Mutational analysis of a minibinder against a Eubacteriales DNA-binding protein

The target is a DNA-binding protein from Eubacteriales, or possibly one domain of it.

Target sequence: MLSPLEIPLPVVQKLDELSELIKRHPQYIPVPELSRFLGVNPDGLRASMEHGQCPFGFPWQKSPNGYRSFKVPTVPFYLWYTQGGPFKWQAGKEKEDQL

Starting minibinder sequence: SEELEVIYVISSFLEELGDEFNKFSDELMEQGFSEKDSEFAQKLFEKSLKKIKKELKKLGLSAKKLKEYIEKHREKIKNEIFGSIYKEVKKFAQ

Co-folded model of the target and the binder:
Amino acid sequence: MLSPLEIPLPVVQKLDELSELIKRHPQYIPVPELSRFLGVNPDGLRASMEHGQCPFGFPWQKSPNGYRSFKVPTVPFYLWYTQGGPFKWQAGKEKEDQL
Amino acid sequence: SEELEVIYVISSFLEELGDEFNKFSDELMEQGFSEKDSEFAQKLFEKSLKKIKKELKKLGLSAKKLKEYIEKHREKIKNEIFGSIYKEVKKFAQ
Repeated sequence: MLSPLEIPLPVVQKLDELSELIKRHPQYIPVPELSRFLGVNPDGLRASMEHGQCPFGFPWQKSPNGYRSFKVPTVPFYLWYTQGGPFKWQAGKEKEDQL
Repeated sequence: SEELEVIYVISSFLEELGDEFNKFSDELMEQGFSEKDSEFAQKLFEKSLKKIKKELKKLGLSAKKLKEYIEKHREKIKNEIFGSIYKEVKKFAQ
């Protein structure tokens, strides 16, 4: 019988990575670092926020004509990520089986 | 993948430049430049970002070497971008 006390190493490593990301960025997570964590292209992540397709981040502009940036609030992202958000997000974008 | 690693390196540097532009924009306003002058500067900055993104990709460097390149040239790139924008904004504001 497999021991119920052991969590697979890749899961532990990913949760450790998440914890370190949150510690480094207690308020907002920079898009490049978040993209690395999620394994996605940062341009795609920014586009999803710009078009309202991202459940955890939004475009932000300091003034009507200032430089546009993208904000991902850390606590909402953490809650989204740990409470099944990735499954819901992928399901909403069209489920992909093996290709 | 190595391609994604290069993209992450470039993306990080572009975000750094964006933060620097916000400081630059605040400094323009403190010097008495108008909101219209800042809009002009922002448009020039966006063009500079597209240009530097293409130039960094064209180097064809690995992610490790690209980080080293950026570290070596960081201040030169910033000075060229913001120096050029400042000159154009001064002309625009006349």

All structures and effects on binding described here are computed rather than measured.

(1) Y8R+F21L+N22H changes three residues in the binder's first helix, removing two aromatic side chains. The starting design, which is the initial baseline, cannot be placed reliably on the target, so the old contacts are unknown. The variant is predicted to bind worse. Its placement is also uncertain, leaving no structural explanation.

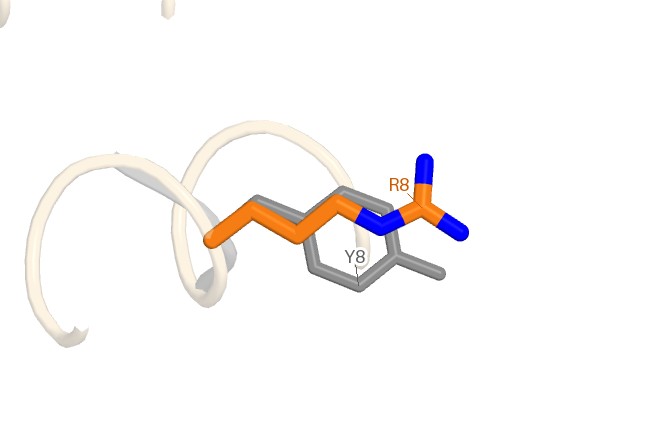
The Y8R site, with the old binder laid onto the new pose, the old side chain gray and the new one orange; target residues, blue in close-ups, are too distant to be drawn here. In every panel, a dashed line is a polar contact in that particular model; some don't hold up in repeat predictions, and the text doesn't count them.

(2) I7F+Y8M puts an aromatic ring and a flexible, nonpolar side chain at adjacent first-helix positions, neither with known contacts. Predicted binding is worse than for the baseline. No dependable binding geometry emerges to suggest why.

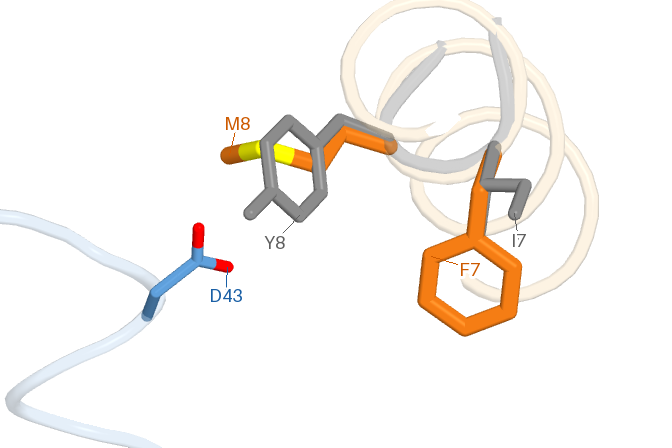
I7F+Y8M with target Asp43, the old binder superposed on the new pose.

(3) Y8M+Q42H pairs the same methionine with a histidine in the second helix, again replacing residues whose partners are unknown. This variant is also predicted to bind worse, and its complex remains ill defined. Every variant so far removes binder Tyr8, which may mean that it is useful, but none changes it alone.

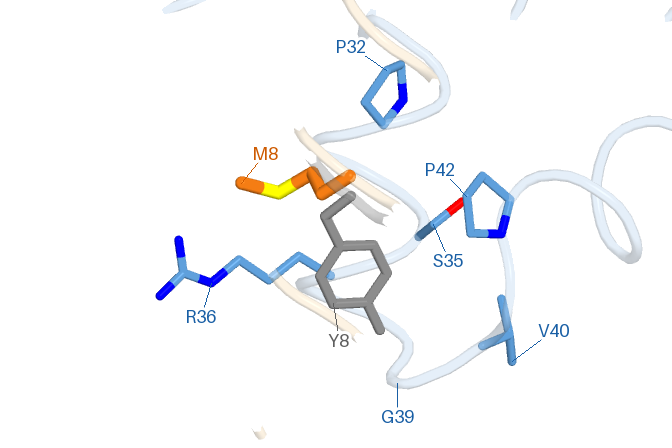
Y8M with target Pro32, Ser35, Arg36, Val40 and Pro42.

(4) L49H replaces a second-helix leucine that has no assignable contacts. The variant is predicted to bind far better and becomes the baseline. The binder now has a well-defined position, with its His49 lying against target Tyr67. A flat, partly polar imidazole may suit that tyrosine better than a branched aliphatic group does, although this contact alone may not explain so large a gain.

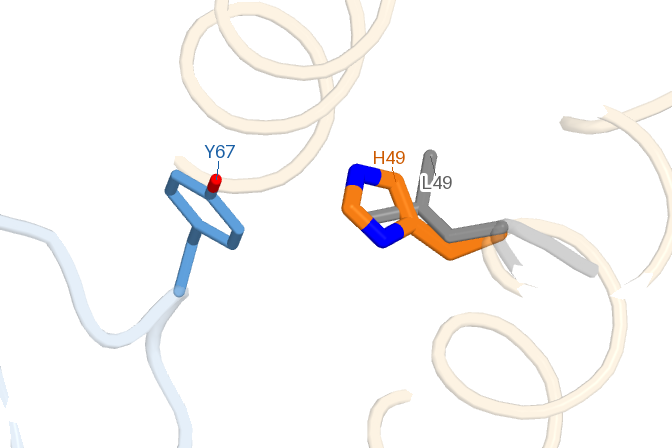
L49H with target Tyr67.

(5) S11K+K53Y alters the first two helices. In the baseline, binder Ser11 sits against target Pro32 and Pro42 and hydrogen bonds to target Arg46, while binder Lys53 forms a salt bridge with target Asp43. The pair is predicted to bind worse. The binder docks differently, with its Lys11 touching and hydrogen bonding to target Asn65 and its Tyr53 just grazing the same residue. Losing the salt bridge, or bringing a long cation near target Arg46, could each disfavor the earlier arrangement.

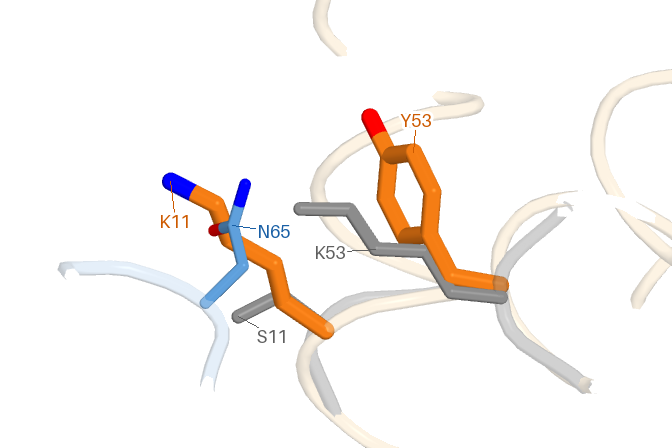
S11K+K53Y with target Asn65, the old binder superposed on the new pose.

(6) S25Y enlarges a first-helix residue that only brushes target Asn65. The prediction is for far worse binding. Binder Tyr25 rests on target Ser63 and Asn65, and binder Glu39 gains contact with that asparagine. However, binder Ser38 loses its contact there, and binder Tyr8 loses a hydrogen bond to the backbone of target Ser35. The bulky ring may gain local packing by shifting the rest of the interface.

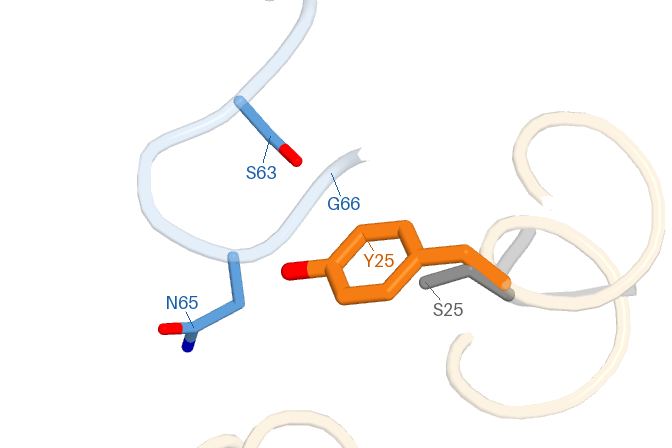
S25Y with target Ser63, Asn65 and Gly66.

(7) S11K+G18W replaces binder Ser11, which contacts target Pro32, Pro42 and Arg46, and binder Gly18, which lightly touches target Tyr67. The variant is predicted to bind far worse and has no reliable placement. Both mutations put large side chains where small ones face the target, so crowding at either site is plausible.

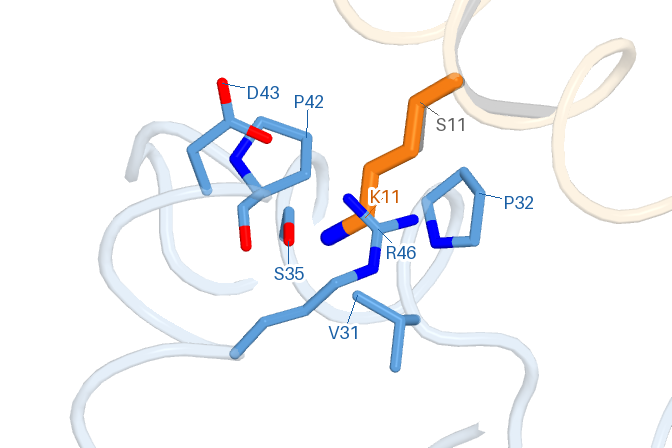
S11K superposed on the baseline pose, with target Pro32, Ser35, Pro42, Asp43 and Arg46.

(8) N22Y+K53N exchanges two polar residues: binder Asn22 hydrogen bonds to the backbone of target Tyr67, and binder Lys53 pairs with target Asp43. Binding is predicted to be far worse, and new contacts cannot be assigned. Neutral asparagine cannot keep the salt bridge, and tyrosine may be too large to preserve the hydrogen bond, but the two effects are not separable.

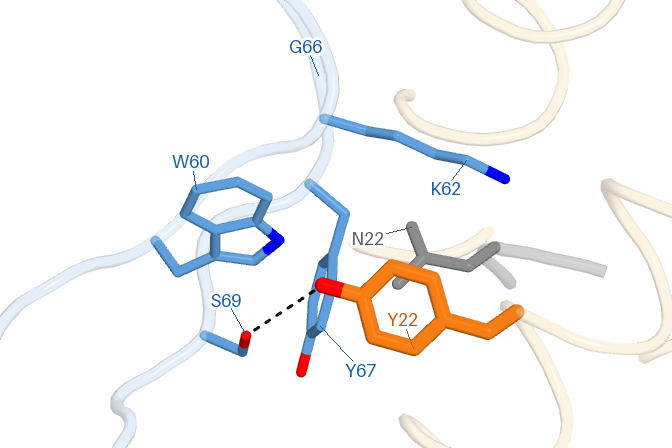
N22Y with target Trp60, Lys62, Gly66, Tyr67 and Ser69.

(9) E15I substitutes a branched hydrophobic residue for first-helix Glu15, which lies against target Pro32 and forms a salt bridge with target Arg46. With this single mutation the design is predicted to bind far worse, and its position becomes uncertain. Isoleucine might pack against proline, but it leaves the arginine without this charge partner, the likely cost.

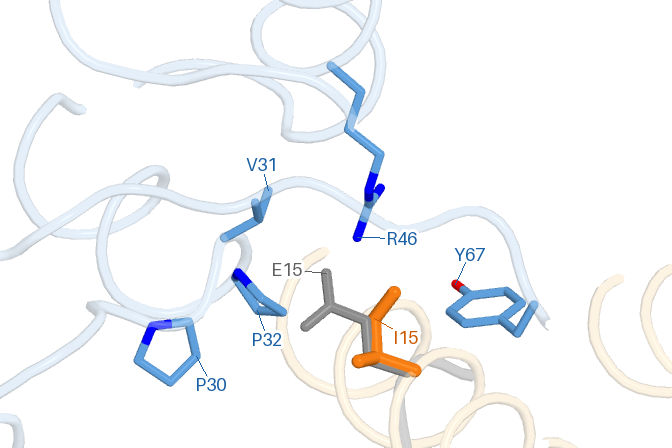
E15I superposed on the baseline pose, with target Pro32, Arg46 and Tyr67.

(10) E5P+I7L+E35F changes three contacting residues. In the binder's first helix, Glu5 pairs with target Arg36 and Ile7 touches target Pro42; in its second, Glu35 hydrogen bonds through its backbone to target Asn65. The combination is predicted to bind far worse, with no trustworthy model of the complex. Proline removes a salt bridge and may distort the helix, though either of the other mutations could contribute.

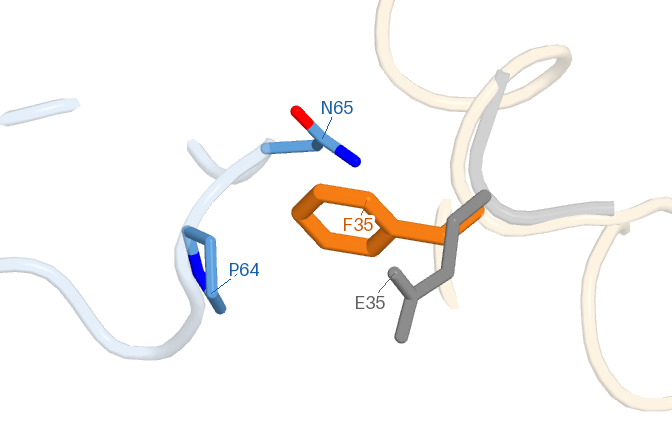
E35F superposed on the baseline pose, with target Pro64 and Asn65.

(11) E15A trims binder Glu15, the partner of target Pro32 and Arg46, to a methyl side chain. Predicted binding is far worse, and the docking is again unresolved. Because small, helix-friendly alanine fares poorly just as isoleucine does, the missing carboxylate is a likelier cause than bulk or branching.

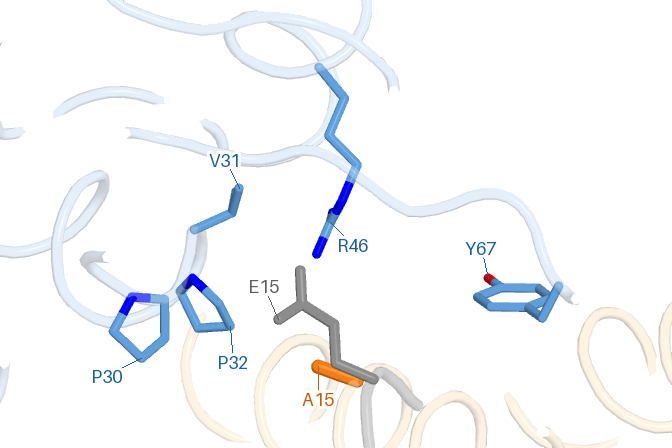
E15A with target Pro32, Arg46 and Tyr67.

(12) E15D+N22D shortens the acid that contacts target Pro32 and Arg46, and adds a charge at binder Asn22, which bonds to the backbone of target Tyr67. The variant is predicted to bind better, and both mutations join L49H in the baseline. Binder Asp15 gives up the proline contact but keeps the salt bridge and gains a hydrogen bond to target Tyr67. Binder Asp22 retains the backbone bond and now rests against target Lys62 and Tyr67. The shorter acid may fit more neatly, and the added one may benefit from the nearby lysine; neither is tested alone.

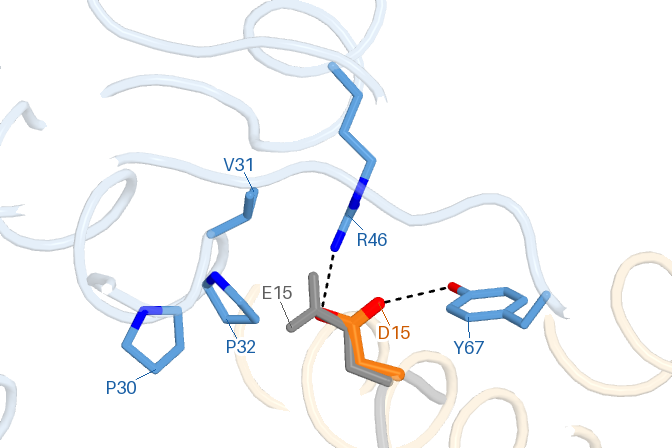
E15D with target Pro32, Arg46 and Tyr67.

(13) Y8F+L14Y+E39S removes the hydroxyl of binder Tyr8, which hydrogen bonds to the target backbone at Ser35 and Val40 while its ring meets target Ser35, Arg36 and Pro42. Binder Leu14 and Glu39 make only marginal contact with target Tyr67 and Asn65, respectively. This variant is predicted to bind far worse. Binder Phe8 keeps the packing without the hydrogen bonds, binder Tyr14 and Ser39 remain peripheral, and binder Asp22 loses contact with target Lys62. The missing hydroxyl is the most evident explanation, though it is not isolated.

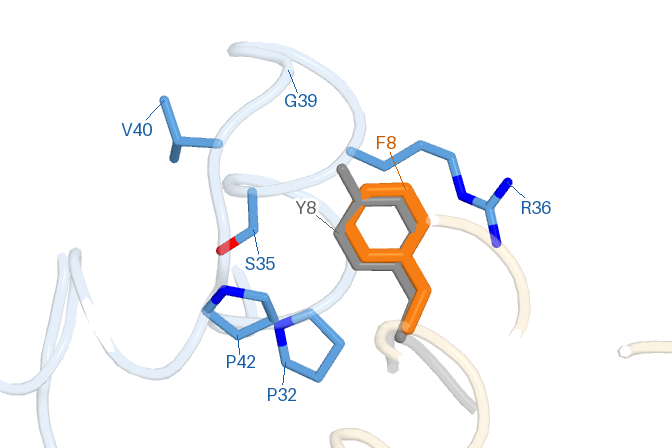
Y8F with target Ser35, Arg36, Val40 and Pro42.

(14) D15E+S25L lengthens binder Asp15, which bonds to target Arg46 and Tyr67, and replaces binder Ser25, at the edge of target Asn65. Far worse binding is predicted. Binder Glu15 keeps the salt bridge and regains target Pro32 but loses the tyrosine hydrogen bond, while binder Leu25 settles on target Gly66 and Tyr67. Binder Phe21, Ser38 and His49 lose their packing against target Gly66, Asn65 and Tyr67, respectively. Together the mutations appear to upset the fit along this target loop.

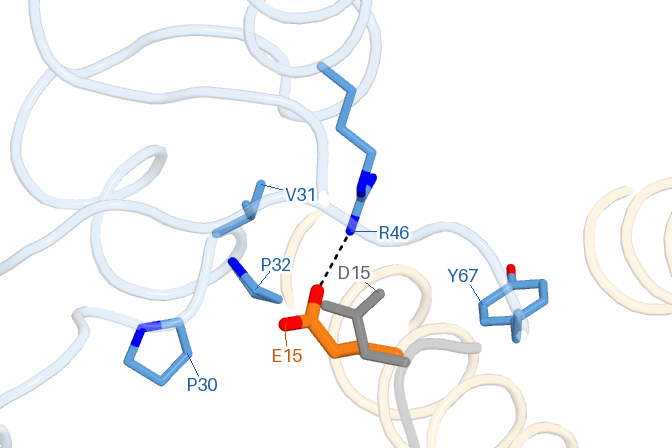
D15E with target Pro32, Arg46 and Tyr67.

(15) S12E introduces an acid at a first-helix serine that touches target Pro32. The variant is predicted to bind about as well as the baseline and is not carried forward. Binder Glu12 touches the same proline and gains no salt bridge, suggesting that the extra length and charge matter little here.

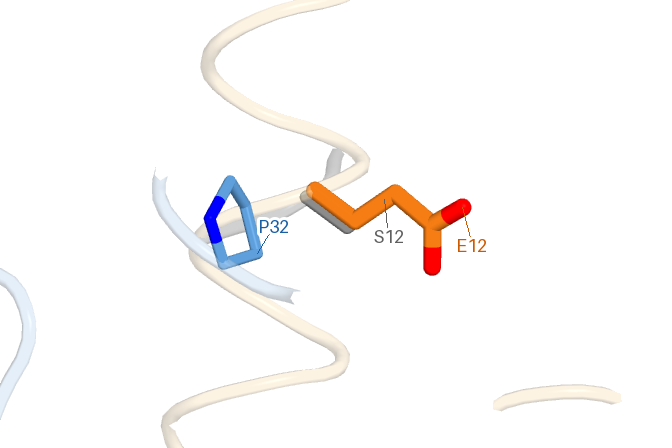
S12E with target Pro32.

(16) F21Y+S25L+E39S changes binder Phe21, which lies on target Gly66, and binder Ser25 and Glu39, which both skim target Asn65. The design is predicted to bind better, and all three mutations enter the baseline. Binder Tyr21 hydrogen bonds to the backbone of target Asn65 and packs against target Gly66 and Tyr67. Binder Leu25 now rests on target Asn65, which binder Ser39 scarcely reaches. The hydroxyl and leucine plausibly secure the loop together. S25L and E39S are evidently tolerated in this setting, which shifts suspicion toward their companions in variants 13 and 14.

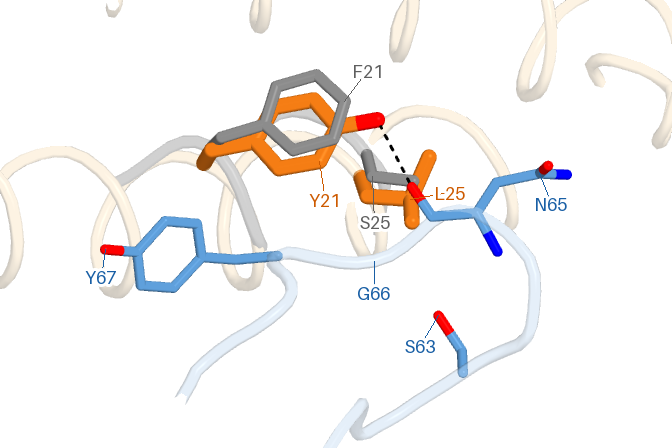
F21Y+S25L with target Ser63, Asn65, Gly66 and Tyr67.

(17) E5S+S11V replaces binder Glu5, the charge partner of target Arg36, and binder Ser11, which nestles against target Pro32 and Pro42 and bonds to target Arg46. The variant is predicted to bind far worse and cannot be positioned with confidence. Serine cannot form the salt bridge, and valine adds branching while removing a hydroxyl, so either mutation could be responsible.

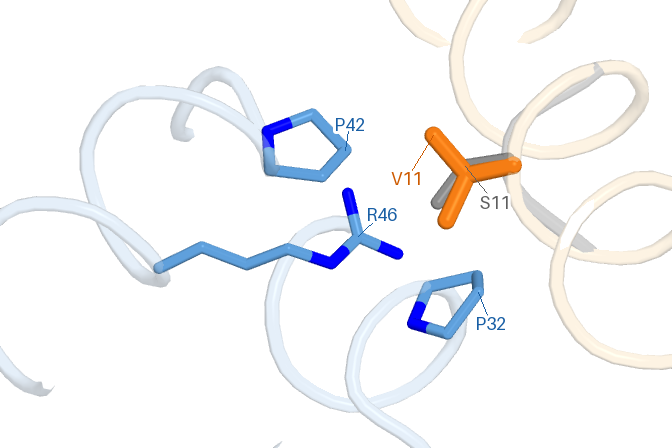
S11V superposed on the baseline pose, with target Pro32, Pro42 and Arg46.

The best design is variant 16, which carries E15D+F21Y+N22D+S25L+E39S+L49H. It is predicted to bind far better than the starting design, through a confidently modelled interface.

Final sequence: SEELEVIYVISSFLDELGDEYDKFLDELMEQGFSEKDSSFAQKLFEKSHKKIKKELKKLGLSAKKLKEYIEKHREKIKNEIFGSIYKEVKKFAQ

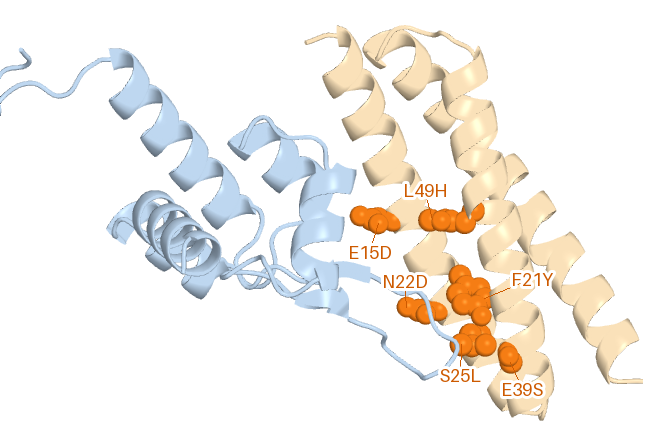
The final complex, with the target pale blue, the binder pale orange and side chains that differ from the start as orange spheres.

The predictions favor a binder that engages two regions of this target. Against the largely helical surface from target Pro32 to Arg46, they favor an acid at binder position 15 for target Arg46, with aspartate apparently preferred. They also point to a tyrosine at position 8 that both packs and bonds to the target backbone, and a small hydroxyl-bearing residue at position 11. Binder Glu5 and Lys53 supply opposite charges for target Arg36 and Asp43. The evidence for positions 5, 8, 11 and 53 comes only from combined mutations.

Along the target loop from Lys62 to Tyr67, the clearest preference is histidine over leucine at binder position 49, which joins binder Phe45 against target Tyr67. The favored design also bonds to the loop's backbone through its Tyr21, Asp22 and Gln42, packs its Leu25 against target Asn65, and pairs its Asp26 with target Lys62. The predictions disfavor nonpolar residues at binder position 15, tyrosine at position 25, and combinations that enlarge binder Ser11, replace binder Tyr8 or remove the salt bridges at positions 5 and 53.